Side-chain swaps in an antibody Fv against a FeoC-like transcriptional regulator

Target, a FeoC-like transcriptional regulator from Pseudomonadota: MILSRLSDTLRQQRRASLDDLATALQAAPEALEAMLATLERKGRVRRLPAGSSCGKSCCACDPKRLQIYEWIEPSGSIS

Starting Fv, heavy and light variable domains: VH: QVQLQESGPGLVAPSQSLSITCTVSGFSLTSSYVNWVRQPPGKGLEWLGMISNGGTTSYNSALKSRLSISKDNSKSQVFLKMNSLHTDDTARYYCARENSGALDYWGQGTTLTVSS VL: DIVLTQSPASLSASVGETVTITCRASGNIYNFLAWYQQKQGKSPQLLVYYANKLVDGVPSRFSGSGSGTQYSLKINSLQPEDFGSYYCQHYFSYVYTFGGGTKLEIK

Predicted starting complex, target first:
Amino acid sequence: MILSRLSDTLRQQRRASLDDLATALQAAPEALEAMLATLERKGRVRRLPAGSSCGKSCCACDPKRLQIYEWIEPSGSIS
Amino acid sequence: QVQLQESGPGLVAPSQSLSITCTVSGFSLTSSYVNWVRQPPGKGLEWLGMISNGGTTSYNSALKSRLSISKDNSKSQVFLKMNSLHTDDTARYYCARENSGALDYWGQGTTLTVSS
Amino acid sequence: DIVLTQSPASLSASVGETVTITCRASGNIYNFLAWYQQKQGKSPQLLVYYANKLVDGVPSRFSGSGSGTQYSLKINSLQPEDFGSYYCQHYFSYVYTFGGGTKLEIK
């Protein structure tokens, strides 16, 4: 259930931070990290270089919450 | 050499439909996204939508009920359709290749005039 | 949708001056921002992507900077060929938007 919702969210948005995903799915960031690691091992998601920018209005600047994940489309290669 | 070229009807009456074709060369539609952007006379750029290498589309939220983007990979063509035209849709229409979100190659654009 | 507010809307400057154009996003776009130049009567051309990366062949007098919700394009030592319109565009998610544009006129 939540894994499929996570997958669908990333597939529809292309990119999201861990913080964006936690907010959208109303789930703990730590639980989502485990699921994202699974998706990454399956080649469905990739991690982009650690976000160096912290929006002054958006977060506590925790590096893990700013980690950007990108959906990998199965029918073609997009970076 | 990457090239994109738009072709369309030039003049269309209000309430009719627009069809514009983007013909590409120098790259494959199976490996790149293509975006549509318009520019009304004397105004700024407005993103319309895109089609992915796999055929997934995304649209400008204000226009999505009237827009349809499709493609034919074997003909190297991308199609923009817009329904229910009004005079506000008068603009130059561009297609552009996307490289990970940035639009690195643009066509020359084709002008659409919506007038009685 | 993320709204990009670009300023100034128009700018007059002399050859040799340094100018800065700003782009403010309504939400964090994590450096997924591009800058375009459009000369009168021509198609837009990509100058900068990922906030600060210059496209090959763009003169080094152009530079992009910023993070989070605030981004800038700087043109050092303005040349006559630099006049025209400039647009920022975000591409963090699948719904892209452009800024309103900045018209740069040579004094």

The site took in target R11 to S17, running from a helix into a strand, nearby D20, the loop around L48 to S53, and the stretch from L66 to I78, which ends in the C-terminal loop. Nothing here was made or tested; structures and outcomes alike were computed. Numbering is sequential along each chain, and binder residues are marked heavy or light. Each trial was built on and compared with the working design, the best so far. At first that was the starting Fv, which had no reliable placement on the target.

Trial 1. The heavy Y33→G + light Y30→G + light Y94→F mutant was predicted to bind less avidly than the working design. Neither version settled into a trustworthy pose, so contacts could not explain the drop. The glycines removed aromatic surface from CDR-H1 and CDR-L1, a plausible cost, but the CDR-L3 swap came with them. None was kept.

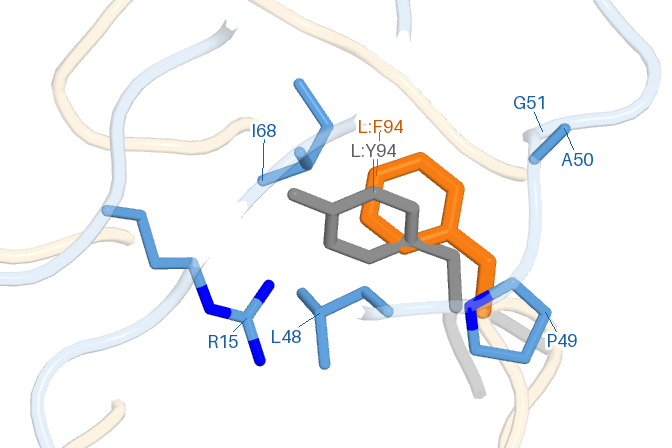
Light Y94→F, with the old binder laid onto the new pose, near target R15, L48 to G51 and I68; in close-ups the old side chain is gray, the new one orange and target residues blue. These views use one predicted model apiece and draw its polar contacts as dashes; the description keeps to bonds found in a majority of the models.

Trial 2. Light Y94→F alone was expected to lower affinity. It removed only a hydroxyl from CDR-L3, and with the pose still uncertain there was no contact to blame. The starting Fv remained the working design.

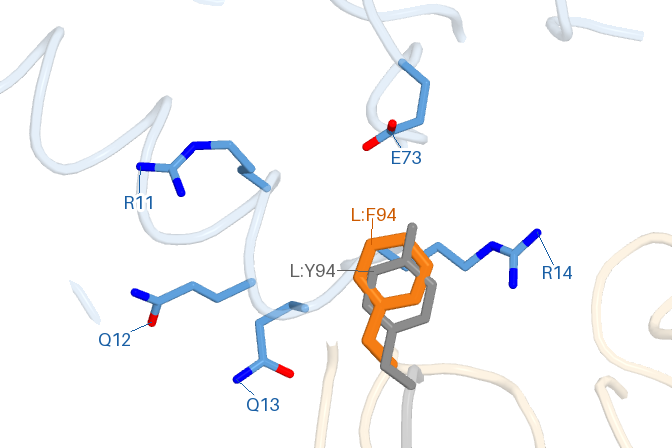
Light Y94→F beside target R11 to R14 and E73.

Trial 3. Following heavy G54→R + light N31→A + light Y94→E, the modelled complex was less stable. The set put a positive charge in CDR-H2 and a negative one in CDR-L3, and trimmed an amide from CDR-L1. No dependable pose emerged to show whether either charge had a partner, and all three swaps were dropped.

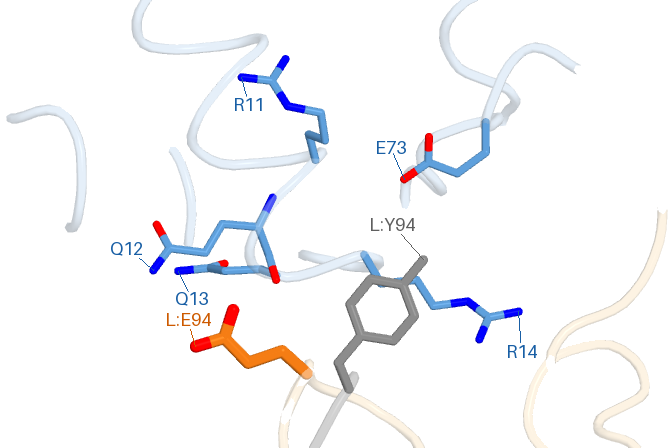
Light Y94→E beside target R11 to R14 and E73.

Trial 4. Heavy N53→L + heavy S100→A + light Y30→I came out as affinity-reducing in the prediction. These swaps traded polar groups for aliphatic ones in CDR-H2, CDR-H3 and CDR-L1. The Fv still had no clear placement, leaving the loss unexplained, and the set was discarded.

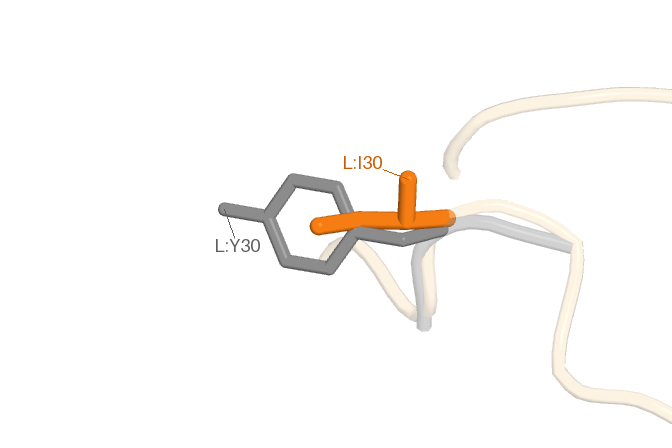
Light Y30→I, with the old binder laid onto the new pose and no target residue close enough to draw.

Trial 5. Heavy T30→Y + light Y94→F + light V95→P greatly strengthened predicted binding. A defined pose appeared. Heavy Y30 in CDR-H1 lay against target S77 and made a backbone-to-backbone hydrogen bond with target G76. Light F94 paired its backbone with target Q13 and rested on target Q13 and R14. Light P95 made no lasting contact, though proline may have stiffened CDR-L3 in a useful shape. Since light Y94→F had lost ground alone, the gain apparently needed one or both companions. All three entered the working design.

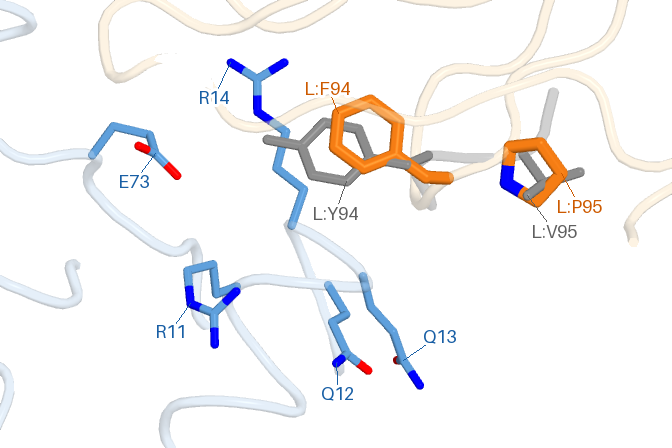
Light Y94→F + light V95→P beside target R11 to R14 and E73.

Trial 6. Predicted affinity after heavy E98→D improved. Both acids formed a salt bridge from CDR-H3 to target R14, but aspartate is one methylene shorter. With it, heavy Y33 gained packing on target E73 and heavy T56 on target R11. The shorter link probably let the heavy chain sit more snugly while preserving the charge pair. The swap was carried forward.

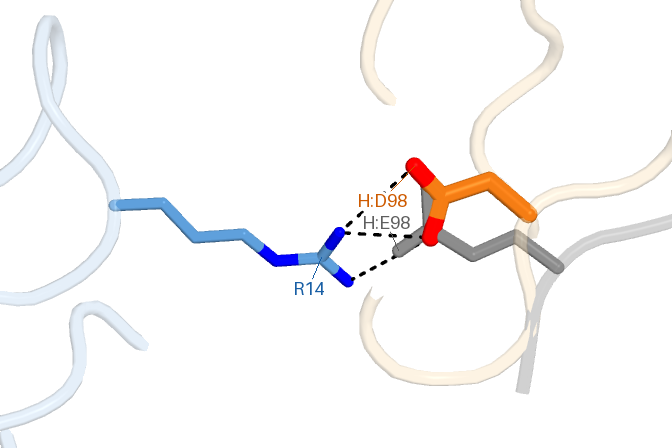
Heavy E98→D with target R14.

Trial 7. The light Y96→W mutant was predicted to bind less avidly than the working design. This CDR-L3 tyrosine had hydrogen-bonded to target R14, whereas tryptophan only leaned on it, and the backbone of light F92 lost its bond to target R15. An indole offers more surface but no oxygen to accept a hydrogen bond from arginine, which likely mattered. Tyrosine stayed.

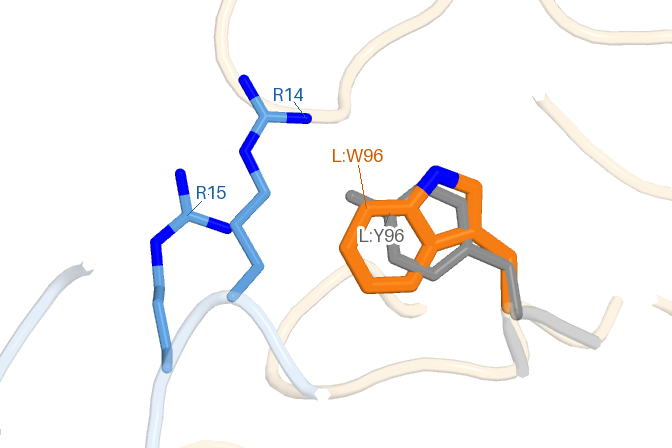
Light Y96→W with target R14 and R15.

Trial 8. Light Y30→F was expected to leave affinity essentially intact. Either ring packed from CDR-L1 against target I68, a hydrophobic strand residue, so the hydroxyl seemed to contribute little. With no gain, the working design stayed as it was.

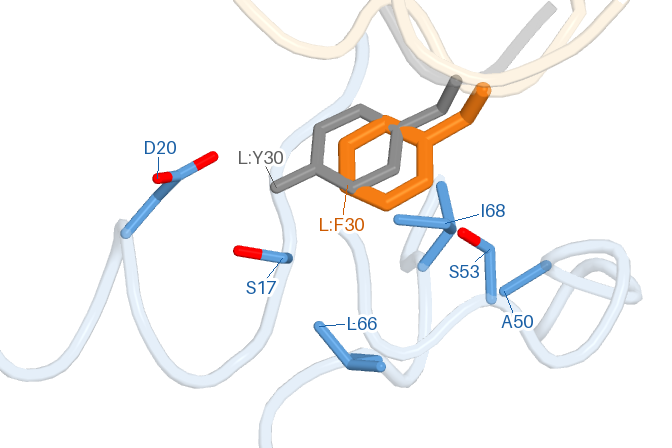
Light Y30→F among target S17, D20, A50, S53, L66 and I68.

Trial 9. Following heavy S52→A + heavy G101→L + light Y30→F, the computed complex was more stable. In CDR-H2, heavy A52 gave up the serine's hydrogen bond to target E73 but still packed there, and the backbone of heavy T56 picked up a bond to that glutamate. In CDR-H3, heavy G101 had grazed target R14 and R15, while leucine made no persistent contact. Light F30 now touched target S17 as well as I68, and light Y96 added a hydrogen bond to target R15. The light swap had been neutral alone, which suggested a role for the heavy swaps without separating them. All three joined the working design.

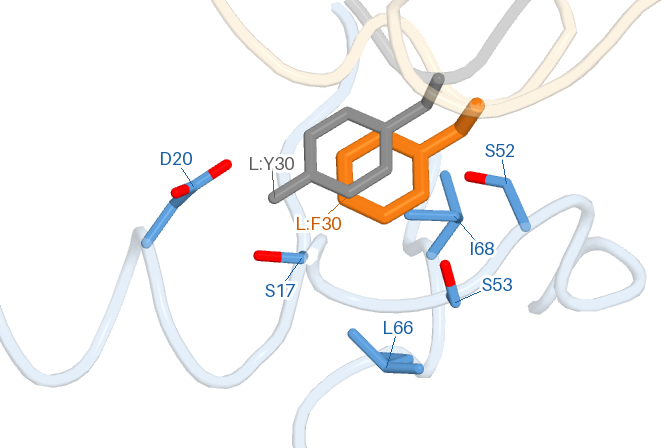
Light Y30→F among target S17, D20, S52, S53, L66 and I68.

Trial 10. Heavy G55→L was classed as affinity-neutral by the prediction. The CDR-H2 glycine had only brushed target E73, and the leucine version hydrogen-bonded to it through the backbone. The added side chain found nothing to pack against, which may be why it brought no benefit. It was not adopted.

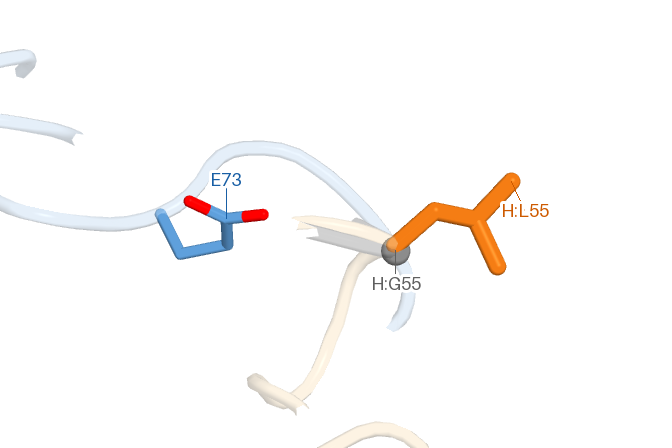
Heavy G55→L with target E73.

Trial 11. Heavy G54→L weakened predicted binding. Where glycine had skimmed target E73 and P74, leucine packed on both and made a backbone hydrogen bond to the glutamate. However, heavy T56 lost its backbone and side-chain bonds to target E73. The extra bulk, or the loss of glycine's flexibility, probably shifted CDR-H2 out of a better arrangement. Glycine was retained.

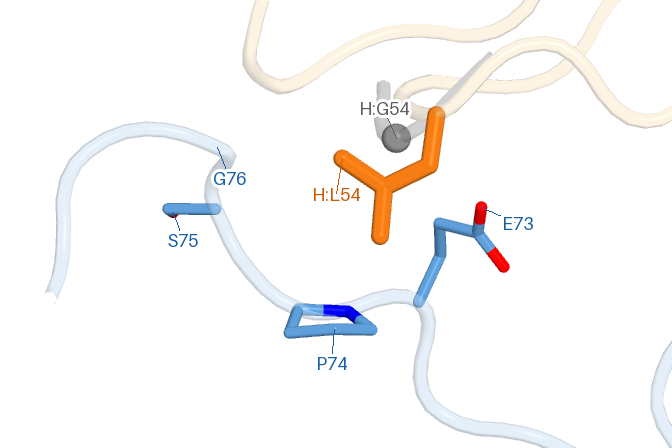
Heavy G54→L beside target E73 to G76.

Trial 12. Predicted affinity after light F32→I was about unchanged. The CDR-L1 ring had lain against target R15 and L48, while the smaller isoleucine only just reached those residues and target I68. Light F92 also lost its backbone bond to target R15. The thinner contacts did not account for the level result, but suggested some slack here. The working design kept phenylalanine.

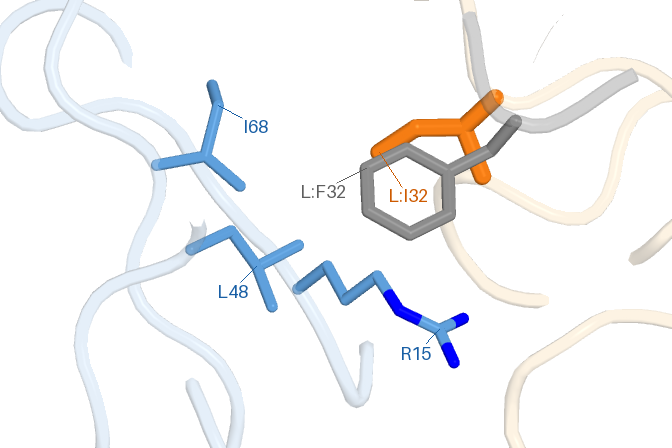
Light F32→I with target R15, L48 and I68.

Trial 13. The heavy Y33→E mutant was predicted to bind far less avidly than the working design. The CDR-H1 tyrosine had packed against both target R14 and E73. Glutamate made a salt bridge to the arginine, but removed that ring and put a negative charge near target E73 and heavy D98, a likely source of repulsion. Heavy N53 traded its bond to the target E73 backbone for one with target G76, and heavy Y30 gained packing on target S77. Light F30 and light S93 came away from target S17 and Q13, respectively. The swap was rejected.

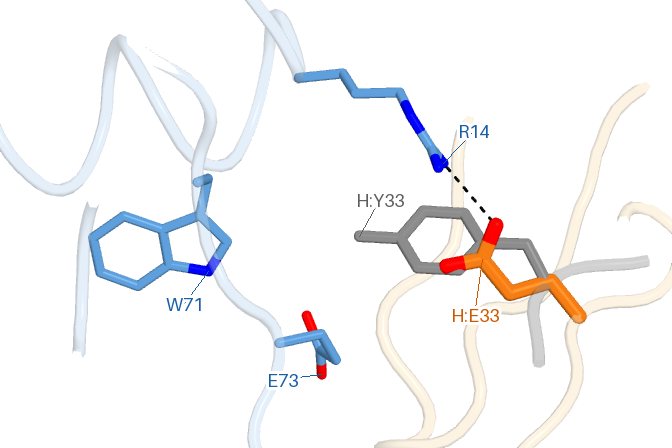
Heavy Y33→E with target R14, W71 and E73.

Trial 14. Light F30→L + light N31→S + light Y96→K was expected to lower affinity sharply. The pose itself became unreliable. Previously, light F30 had covered target S17 and I68, light N31 had bonded to the target G51 backbone, and light Y96 to target R14 and R15. Lysine facing arginines was an obvious suspect, but the smaller CDR-L1 side chains could have contributed too. None was kept.

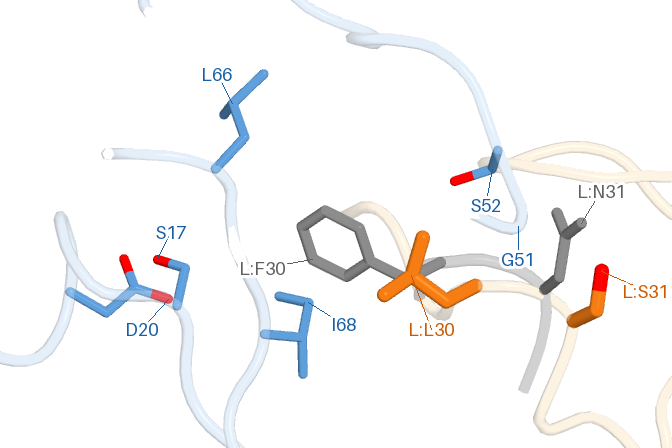
Light F30→L + light N31→S among target S17, D20, G51, S52, L66 and I68.

Trial 15. Following heavy G54→K + heavy T56→E + heavy T57→V, the modelled complex was much less stable. Heavy K54 packed on target E73 and P74, and heavy V57 lost the threonine's faint touch on target Q12. Heavy E56 formed a salt bridge with target R11, in place of packing there and hydrogen-bonding to target E73. Heavy A52 and N53 also lost contacts with target E73, and light F94 its packing on target Q13. As in trial 11, CDR-H2 seemed to have loosened its hold on the glutamate, though no single swap could be blamed. The set was dropped.

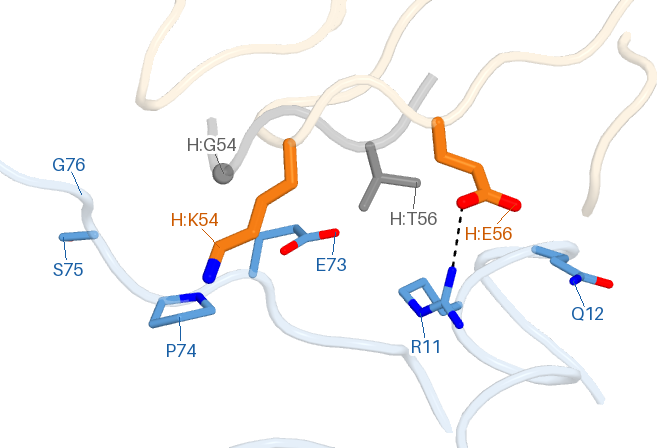
Heavy T56→E + heavy G54→K with target R11, Q12 and E73 to G76.

Trial 16. Heavy S100→W + light F32→Y + light Y96→Q was predicted to be strongly affinity-reducing. Heavy W100 packed on target R14, where serine had lightly touched target R14, R15 and E70. Light Y32 kept the contact with target R15 but not L48, and light Q96 scarcely reached target R14. Heavy N53 lost its bond to the target E73 backbone, and heavy T56 its packing on target R11. Crowding and the missing tyrosine hydrogen bonds were both plausible causes. The working design was unchanged.

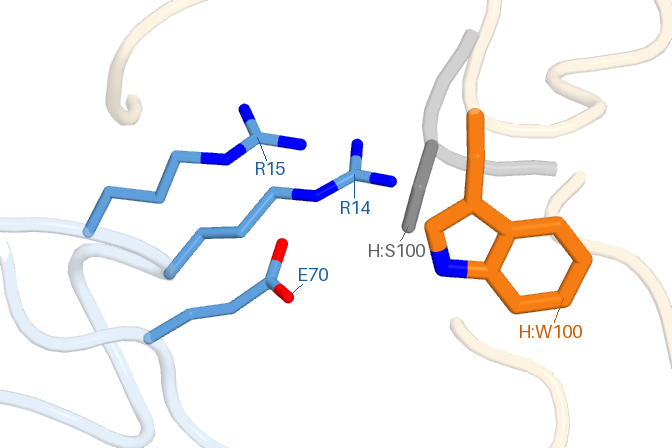
Heavy S100→W with target R14, R15 and E70.

Trial 17. Light Y96→N weakened predicted binding. Asparagine can hydrogen-bond, but it made no stable target contact, and the bonds to target R14 and R15 disappeared. New packing of light F30 on target L66 did not compensate. Taken with the other swaps here, this suggested a need for a hydrogen-bond acceptor held at tyrosine's full reach. Tyrosine stayed.

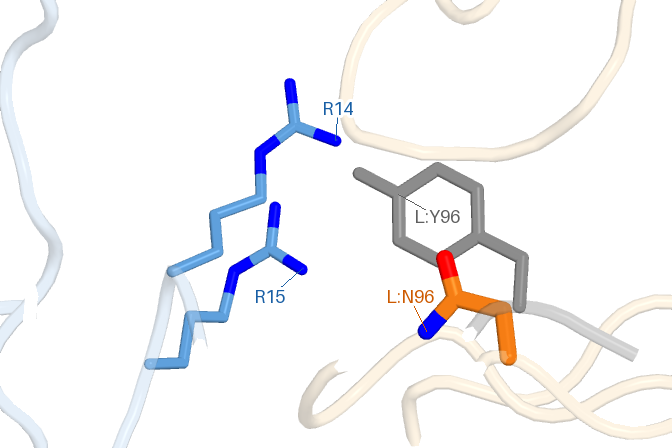
Light Y96→N with target R14 and R15.

Trial 18. Predicted affinity after heavy Y30→F was roughly unchanged. Tyrosine had packed on target G76 and I78, whereas phenylalanine only grazed target S75. Neither the hydroxyl nor that exact packing appeared essential, perhaps because the target's terminal loop could adjust. The swap was not taken up.

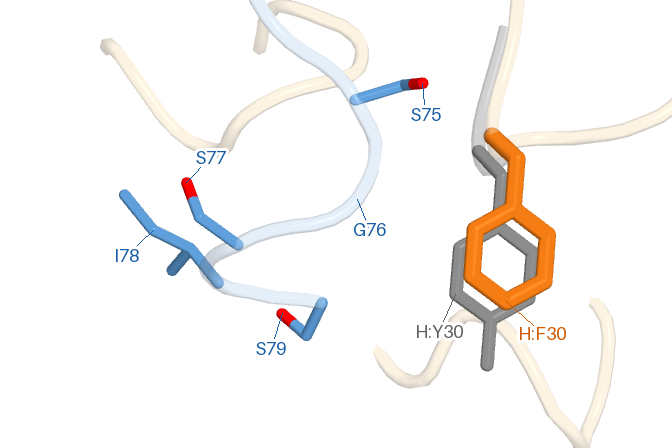
Heavy Y30→F beside target S75 to S79.

The best design overall came from trial 9. It carried heavy T30→Y, S52→A, E98→D and G101→L, together with light Y30→F, Y94→F and V95→P. It had a confidently modelled interface and was predicted to bind far better than the starting Fv.

Final Fv: VH: QVQLQESGPGLVAPSQSLSITCTVSGFSLYSSYVNWVRQPPGKGLEWLGMIANGGTTSYNSALKSRLSISKDNSKSQVFLKMNSLHTDDTARYYCARDNSLALDYWGQGTTLTVSS VL: DIVLTQSPASLSASVGETVTITCRASGNIFNFLAWYQQKQGKSPQLLVYYANKLVDGVPSRFSGSGSGTQYSLKINSLQPEDFGSYYCQHYFSFPYTFGGGTKLEIK

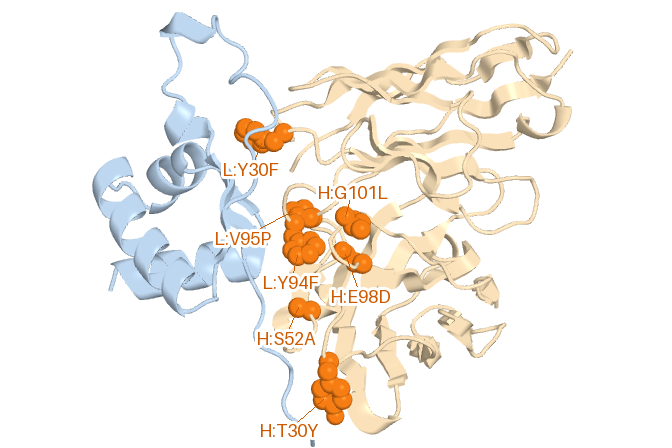
The whole final complex, with the target pale blue, the binder pale orange and side chains that differ from the start as orange spheres.

For this target, the predictions favored an interface built around its R14, R15 and E73. Target R14 was best served by a short acid at heavy 98, the ring of heavy Y33, and light Y96, which also hydrogen-bonded to target R15. The backbones of light Y91, F92 and F94 held target R15 and Q13, with proline following at light 95, although its own contribution was never isolated. Target E73 suited a compact CDR-H2, with alanine at heavy 52, glycine at heavy 54, and the hydrogen-bonding heavy N53 and T56.

The edges were more forgiving. Light N28 and N31 bonded to the backbone of the target's S53 and G51, though neither was varied alone. Tyrosine or phenylalanine served at both heavy 30 and light 30, light 32 accepted phenylalanine or isoleucine, and heavy 55 tolerated leucine.

The predictions argued against replacing light Y96, putting an acid at heavy 33, or adding bulk at heavy 54. They also disfavored designs that gained a salt bridge to a target arginine while giving up the packing and hydrogen bonds around target E73.